# Antibody substitutions at a DUF192 domain surface

A tryptophan on a loop was the most distinctive residue of this site on a bacterial DUF192 domain-containing protein, offering both a broad ring and a hydrogen-bond donor. The binder was an antibody Fv, with heavy (HC) and light (LC) chains each numbered sequentially. All structures and binding effects were modeled, and none was tested experimentally.

Target sequence: MLFIYPQEQNLSFWMKNTKIPLSIAFINSEEIITQIDSMTPYSLMSHTSKEKVKYALEMEQGWFSKNGIEVGNKVDLSPEIRSLKTE

Starting design: VH: QVKLQQSGAEFVKAGASVKLSCKTSGYTFNSYYVHWVKQSPGQGLEWIGEIFFEYGKTNYNQKFKGKATLTVDKSSSTAYMHLNSLTSEDSAVYYCTSYYDFEASWGQGTTVTVSS VL: DIELTQSPLSLPVSLGDQASISCTSSQSLLAGQGDSLLHWYLQKPGQSPKLLIYTVSNRASGVPDRFSGSGSGTDFTLKISRVEAADLGIYFCSQGLNPNETFGGGTKLEIK

Backbone model:
């Protein structure tokens, strides 16, 4: 799931409603990944971006690693958004 | 039910090191954090750090960087905390904790007593 | 770091009294989904802390309804409507808005 905000800010997410392990990528306005966190289902702890960011992308745990995606990578979110819509 | 079983009390001399253990059970996956918390007489609870069990990634409270080292052994489902260069200020009860399913699971605590 | 300030530090009561404990945060604990990550624990003598309330007002499993939490922003309250002997111990608030978890200084609930 992709979250989009109107301005860069510190984002904070917790696994309130998610039953499977996820990873979250925090992405700045230049579409660069600044942080990737692993998240536990229904944990009482949030994951907060250390830097101000504009986007957050949630994927199944291990997805970023499998696709060779790391902190510092630039991503093109437009094709990703179009790909999610066609499914 | 998630359970955390900690190692027994430690009585050590100043300048020594100690390694505390926290055995986890009740998880059906490895995607969880084990946190460590210090409880000192008169100082309450202080978060030391966390380790992600799946691949051992750590985050530390800056106050405890250089003092504490967190590791995991997945084959035994055990998390460890190594405390080095012990002083009387390190005398405390140390807890491991984990958060899952809207629950907070705490180990029973390990008392470390450091003698001069 | 996010500081949590509890008040009072000691709260003497008679059994059956109502008790109220305050926790004030140095900054907002609001996460992106609209929940404040403020939690309450009870530590009974000789035991580890046990979760009572998560995210301000939700009772953890098995916690009696005489425990209630409220608050928003930076100011939070734990109430016990009728104190029982089993409720005696030290109460802590905590915040889960990482990266550095922090705890209040504790409130000792004890018999007069």
């Amino acid at each position: 799931m992709l979250f989009i905000y109107p301005q860069e800010q510190n984002l904070s997410f917790w696994m309130k409603n998610t039953k499977i392990p996820l990873s979250i990528a925090f992405i700045n306005s230049e579409e660069i990944i600044t942080q990737i966190d692993s998240m536990t289902p229904y944990s009482l702890m949030s994951h907060t971006s250390k830097e101000k960011v504009k986007y957050a992308l949630e994927m199944e745990q291990g997805w970023f690693s499998k696709n060779g995606i790391e902190v510092g990578n630039k991503v093109d979110l437009s094709p990703e958004i179009r790909s999610l819509k066609t499914e | 039910q998630v359970k955390l079983q900690q190692s027994g009390a430690e009585f050590v001399k100043a300048g020594a090191s100690v390694k505390l253990s926290c055995k986890t059970s009740g998880y059906t996956f490895n995607s969880y954090y084990v946190h460590w918390v210090k409880q000192s007489p008169g100082q309450g609870l202080e978060w030391i750090g966390e380790i992600f069990f799946e691949y051992g990634k750590t985050n530390y409270n800056q106050k405890f960087k250089g003092k504490a080292t967190l590791t995991v052994d997945k084959s035994s489902s055990t998390a460890y905390m190594h405390l080095n260069s012990l002083t009387s200020e390190d005398s405390a009860v140390y807890y491991c904790t984990s958060y899952y399913d809207f629950e907070a699971s705490w180990g029973q605590g390990t008392t470390v007593t450091v003698s001069s | 770091d996010i500081e949590l300030t509890q008040s009072p530090l000691s709260l003497p009561v008679s059994l059956g009294d109502q008790a109220s404990i305050s926790c004030t945060s140095s900054q907002s604990l609001l996460a992106g989904q609209g929940d404040s990550l403020l939690h309450w624990y009870l530590q009974k003598p000789g035991q580890s802390p046990k979760l009572l309330i998560y995210t301000v007002s939700n009772r953890a499993s098995g916690v009696p309804d005489r425990f209630s939490g409220s608050g928003s922003g930076t100011d939070f309250t734990l109430k016990i409507s009728r104190v029982e002997a089993a409720d005696l111990g030290i109460y802590f608030c905590s915040q889960g808005l990482n990266p550095n978890e922090t705890f209040g200084g504790g409130t000792k609930l004890e018999i007069k």

That tryptophan, W14, met both chains, as did the target's Y42–H47 loop taken as a whole. Each mutant was built on and compared with the baseline, the best design up to that point. Contact partners below are target residues.

## HC Y32S/F52W/Y100H

HC Y32 grazed T40, HC F52 lay against S38 and Q61, and HC Y100 rested on P41. In this binder, Y32S/F52W/Y100H was predicted to reduce binding. HC W52 added a hydrogen bond to S38, but HC H100 only skimmed T40–S43, and the HC S31–Q61 and LC D35–W14 hydrogen bonds disappeared. Those losses may have outweighed the gain, though no single substitution could be blamed.

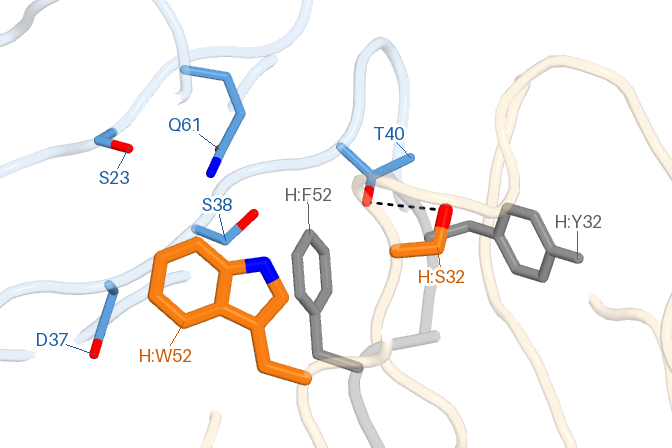
HC F52W and Y32S near S38, T40 and Q61, with old side chains gray, new ones orange and target residues blue. The close-ups each come from a single predicted structure, whose polar contacts are dashed; a bond that most other predictions lack is treated as absent in the text.

## HC F102L

HC F102, in CDR-H3, contacted W14, K16 and Y42 and made a backbone-to-backbone hydrogen bond with Y42. Against the target, the F102L form was modeled on a par with the baseline and was not kept. Leucine gave up W14 and K16 but retained both Y42 interactions, suggesting that the ring was dispensable.

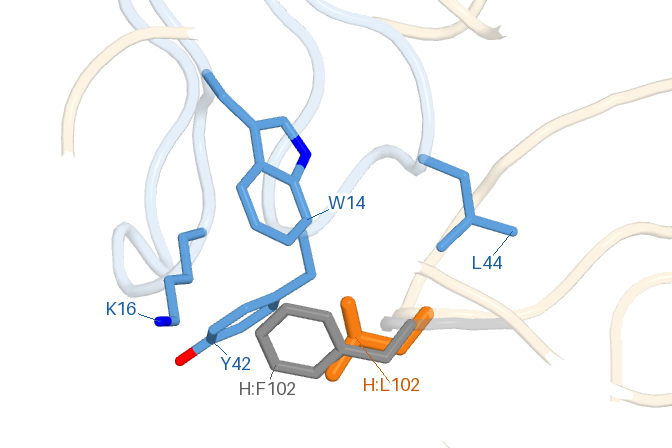
HC F102L with W14, K16, Y42 and L44.

## LC G96A

LC G96, in CDR-L3, hydrogen-bonded to S46 through its backbone. With G96A in place, the binder was expected to bind better, and this became the baseline. Alanine preserved those bonds and set its methyl group against M45, probably filling a small hydrophobic gap. HC contacts also shifted, with HC Y55 now meeting Q61.

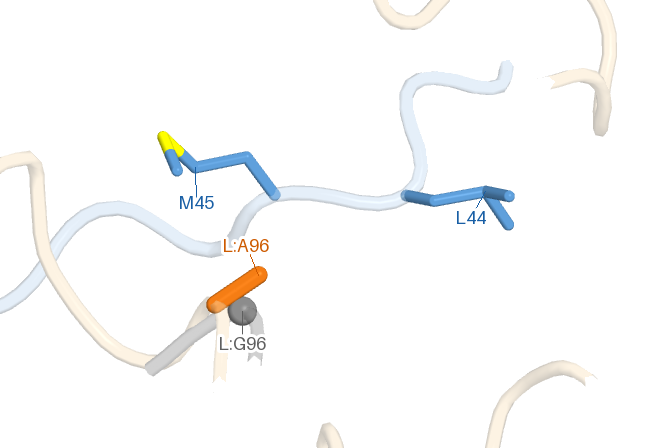
LC G96A beside L44 and M45.

## LC G32N

LC G32, in CDR-L1, made only a backbone hydrogen bond with S12. G32N boosted predicted binding and was carried forward. Asparagine kept that bond, added another to the S12 backbone, and nestled against Y5, L11, S12 and F13. A short amide apparently suited this mix of exposed backbone and nonpolar surface.

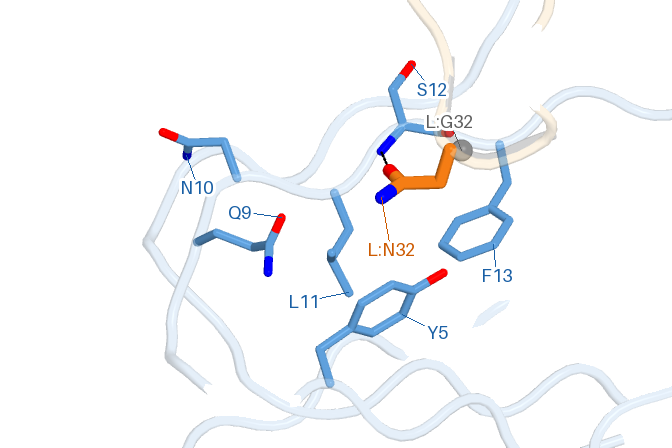
LC G32N among Y5, L11, S12 and F13.

## LC Q33N

LC Q33 lay against F13 and hydrogen-bonded to the W14 backbone. The Q33N form performed far worse than the baseline in the prediction. Asparagine merely brushed W14 and K16, while LC N32 and LC D35 each lost a hydrogen bond. One methylene shorter, the amide probably could not reach its partner, unsettling its neighbors too.

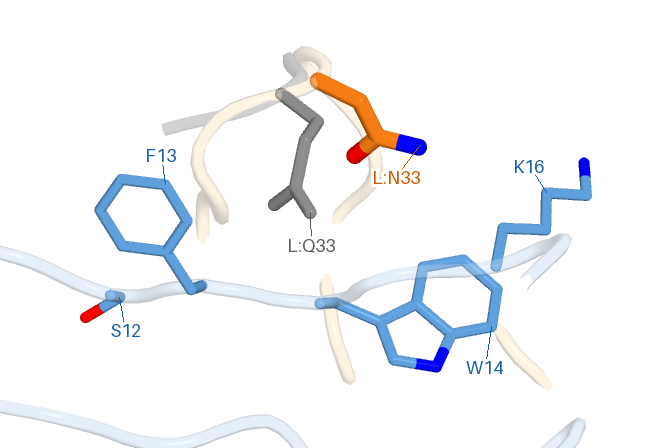
LC Q33N near S12, F13, W14 and K16.

## HC F102L again

On the baseline carrying LC G96A/G32N, HC F102 still touched W14, K16 and Y42. With leucine in its place, the binder was expected to bind about the same, and the baseline stood. Again only the Y42 packing and backbone bond remained, and these seemed sufficient.

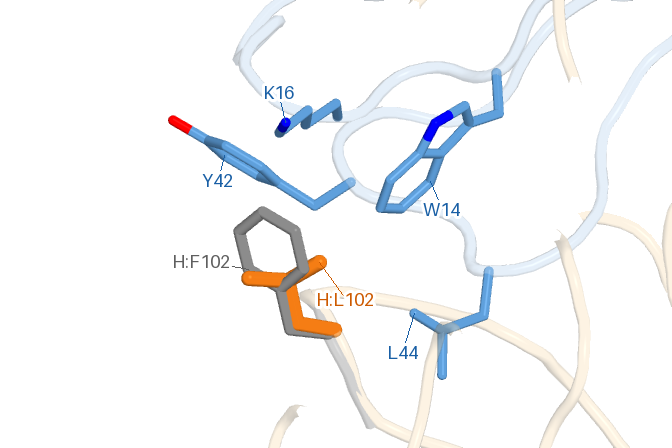
HC F102L shown against W14, K16, Y42 and L44.

## HC F102P

Proline next replaced HC F102, with its three packing partners and backbone bond to Y42. F102P was predicted to reduce binding sharply. The position lost all steady contact, and HC Y99 no longer packed against S43 or L44. Proline lacks a backbone NH and restricts loop shape, which likely explained why it cost so much more than leucine.

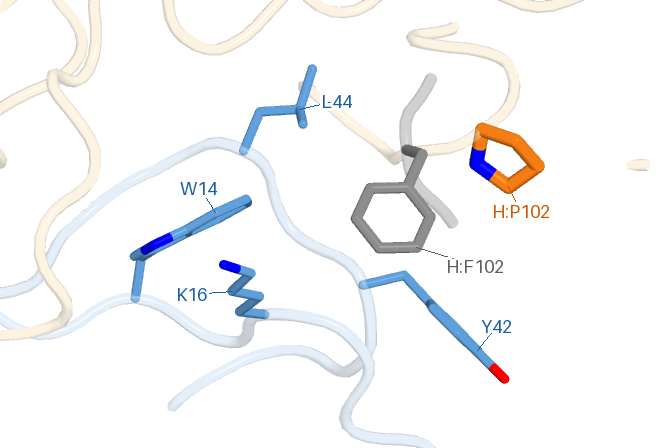
HC F102P with W14, K16, Y42 and L44.

## HC D101E/F102G with LC L37F

HC D101 lay at the fringe of P41 and Y42, HC F102 spanned W14, K16 and Y42, and LC L37 touched W14 and S46. Against the target, this form was modeled far below the baseline. HC E101 stayed peripheral, LC F37 additionally reached L44 and M45, and HC G102 kept the backbone bond but packed against nothing. Removing that side chain was a plausible cause, although the substitutions were not separated.

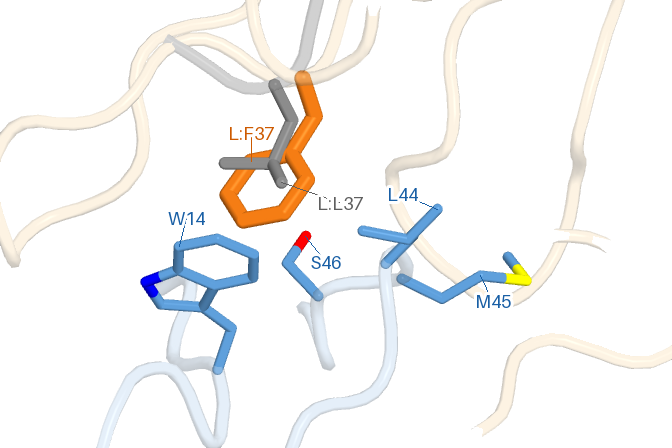
LC L37F near W14, L44, M45 and S46.

## LC D35S

LC D35 packed against W14, hydrogen-bonded to it and formed a salt bridge with K16. With D35S in place, the binder was expected to bind worse. Serine still touched W14 but lost both polar interactions, suggesting that a carboxylate suited the adjacent indole NH and lysine charge.

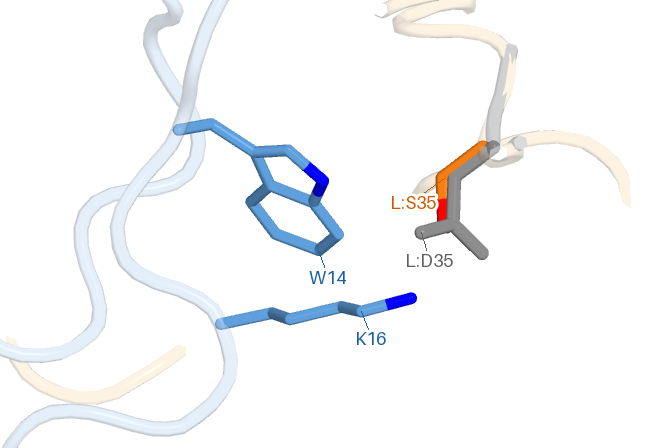
LC D35S beside W14 and K16.

## HC F102L with LC L37M/L97F

HC F102 contacted W14, K16 and Y42, LC L37 met W14 and S46, and LC L97 touched S12. Together, the substitutions were predicted to boost binding, and all three entered the baseline. HC L102 now packed against W14, Y42 and L44, keeping its backbone bond. LC M37 added L44 and M45, while LC F97 added packing on T48 and backbone hydrogen bonds to S46 and T48. Because F102L alone had been neutral, the gain probably involved the LC substitutions or their fit with it.

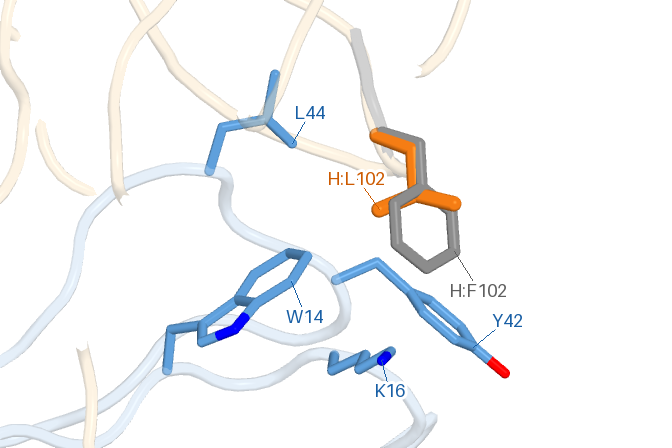
HC F102L among W14, K16, Y42 and L44.

## HC Y55W/Y99F with LC A96Y

HC Y55 packed against and hydrogen-bonded to Q61, HC Y99 covered S43–M45, and LC A96 touched M45 while bonding to S46. This form performed worse than the baseline in the model. HC F99 kept its contacts, but HC W55 lost the Q61 bond and LC Y96 lost some bonding to S46. HC L102 also left L44, and LC M37 left M45. Crowding by LC Y96 or the missing HC Y55 hydroxyl could have contributed.

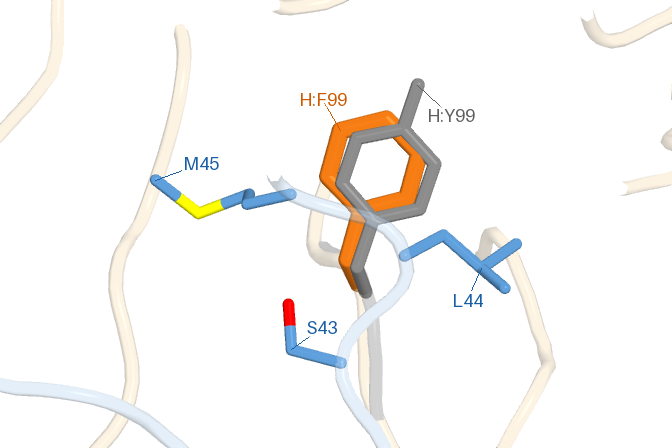
HC Y99F over S43, L44 and M45.

## HC Y32L/F52Q/E103W

HC Y32 and E103 only grazed T40 and L44, respectively, while HC F52 lay against S38 and Q61. With these substitutions in place, the binder was expected to bind worse. HC L32 and W103 remained marginal, HC Q52 kept only S38, and HC S31 lost its Q61 bond. Looser contact around Q61 was a possible reason, without implicating any one substitution.

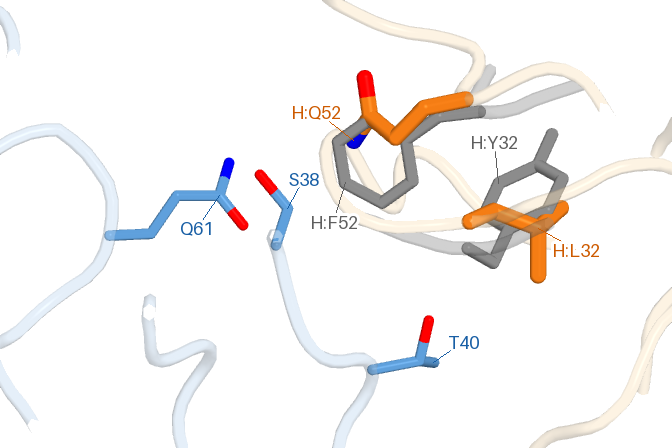
HC F52Q and Y32L near S38, T40 and Q61.

## HC E103M

HC E103 made only glancing contact with L44. E103M did not appreciably alter predicted binding and was left out. Methionine came no more into play, so hydrophobicity here apparently had little to act on.

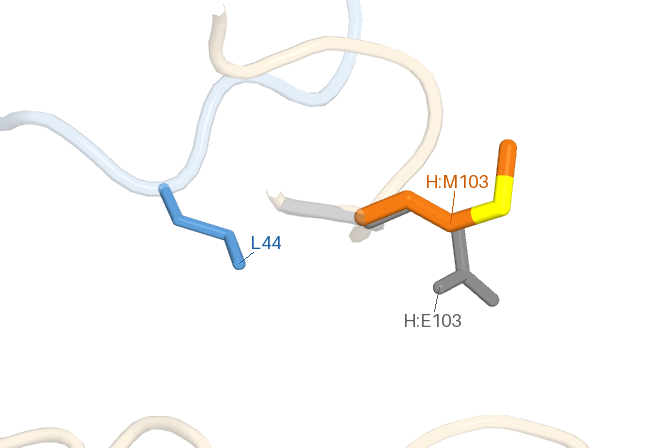
HC E103M near L44.

## HC Y33R/L102I with LC D35E

HC Y33 lay against S38 and H47 and bonded to the S38 backbone. HC L102 touched W14, Y42 and L44, and LC D35 engaged W14 and K16. Against the target, the mutant was predicted to fare far worse than the baseline. LC E35 reproduced the aspartate's interactions, whereas HC R33 kept only the hydrogen bond and HC I102 lost W14. Lost packing was the likeliest explanation, though W14 contact at HC 102 had earlier proved expendable.

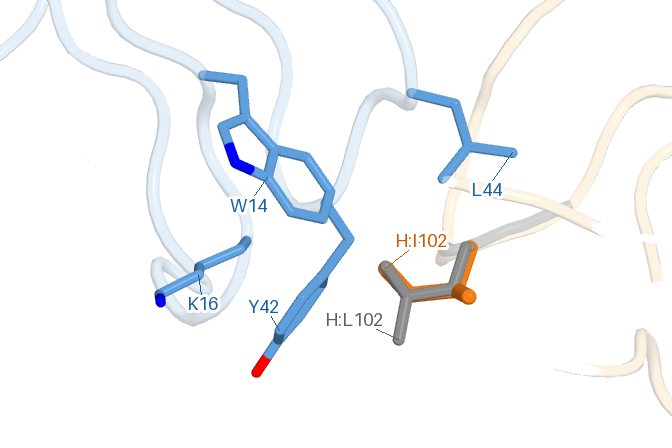
HC L102I with W14, K16, Y42 and L44.

## LC P99I

LC P99 sat at the edge of M45. With P99I in place, the binder was expected to bind much as before, and proline stayed. Isoleucine did pack against M45, but the contacts did not explain why this brought no benefit.

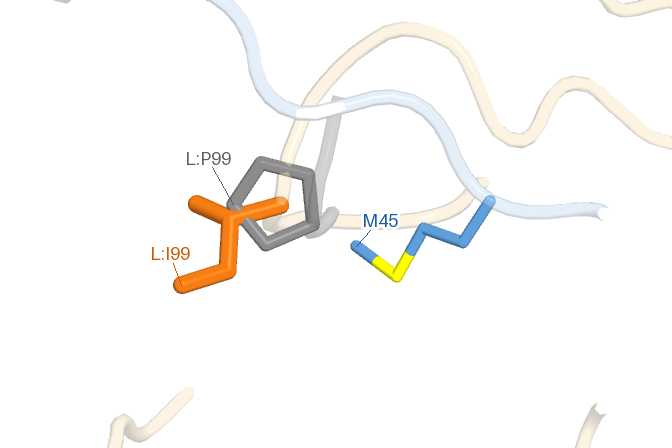
LC P99I beside M45.

## HC E54K

HC E54, in CDR-H2, hydrogen-bonded to Q61. E54K left predicted binding about the same and was not adopted. Lysine lost the bond, and HC Y55 stopped packing against Q61, suggesting that these particular contacts contributed little.

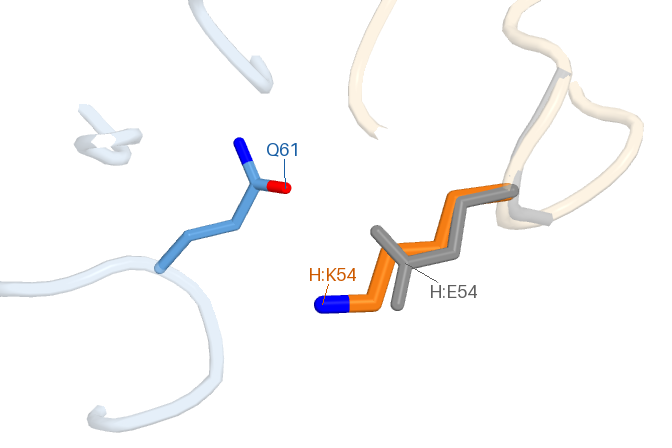
HC E54K near Q61.

## The resulting design

The best design carried HC F102L and LC G32N/L37M/G96A/L97F. It was predicted to bind far better than the start, with a confidently modeled interface.

Final design: VH: QVKLQQSGAEFVKAGASVKLSCKTSGYTFNSYYVHWVKQSPGQGLEWIGEIFFEYGKTNYNQKFKGKATLTVDKSSSTAYMHLNSLTSEDSAVYYCTSYYDLEASWGQGTTVTVSS VL: DIELTQSPLSLPVSLGDQASISCTSSQSLLANQGDSMLHWYLQKPGQSPKLLIYTVSNRASGVPDRFSGSGSGTDFTLKISRVEAADLGIYFCSQAFNPNETFGGGTKLEIK

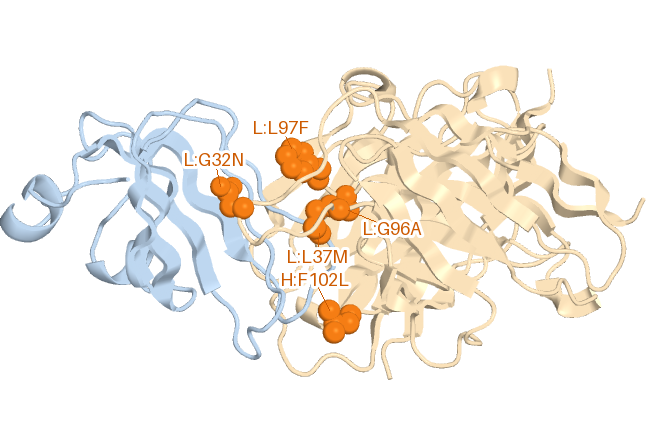
The whole final complex, with the target pale blue, the binder pale orange and side chains that differ from the start as orange spheres.

## What this target wants

Along S12–K16, the predictions favored polar side chains of matching reach: asparagine at LC 32, glutamine at LC 33, and an acid at LC 35 for W14 and K16. Along Y42–T48, they favored backbone hydrogen bonds supported by nonpolar packing, with alanine at LC 96 and leucine or phenylalanine at HC 102. LC M37 and F97 were supported only in combination with HC L102. HC Y99 covered S43–M45, and HC Y33 and F52 covered S38, although none was tested alone.

The predictions argued most clearly against shortening LC Q33, replacing LC D35 with serine, or putting proline at HC 102. Glycine at HC 102, tyrosine at LC 96 and arginine at HC 33 were suspect, but appeared only in combined mutants. Single substitutions at HC 54, HC 103 and LC 99 offered no predicted gain.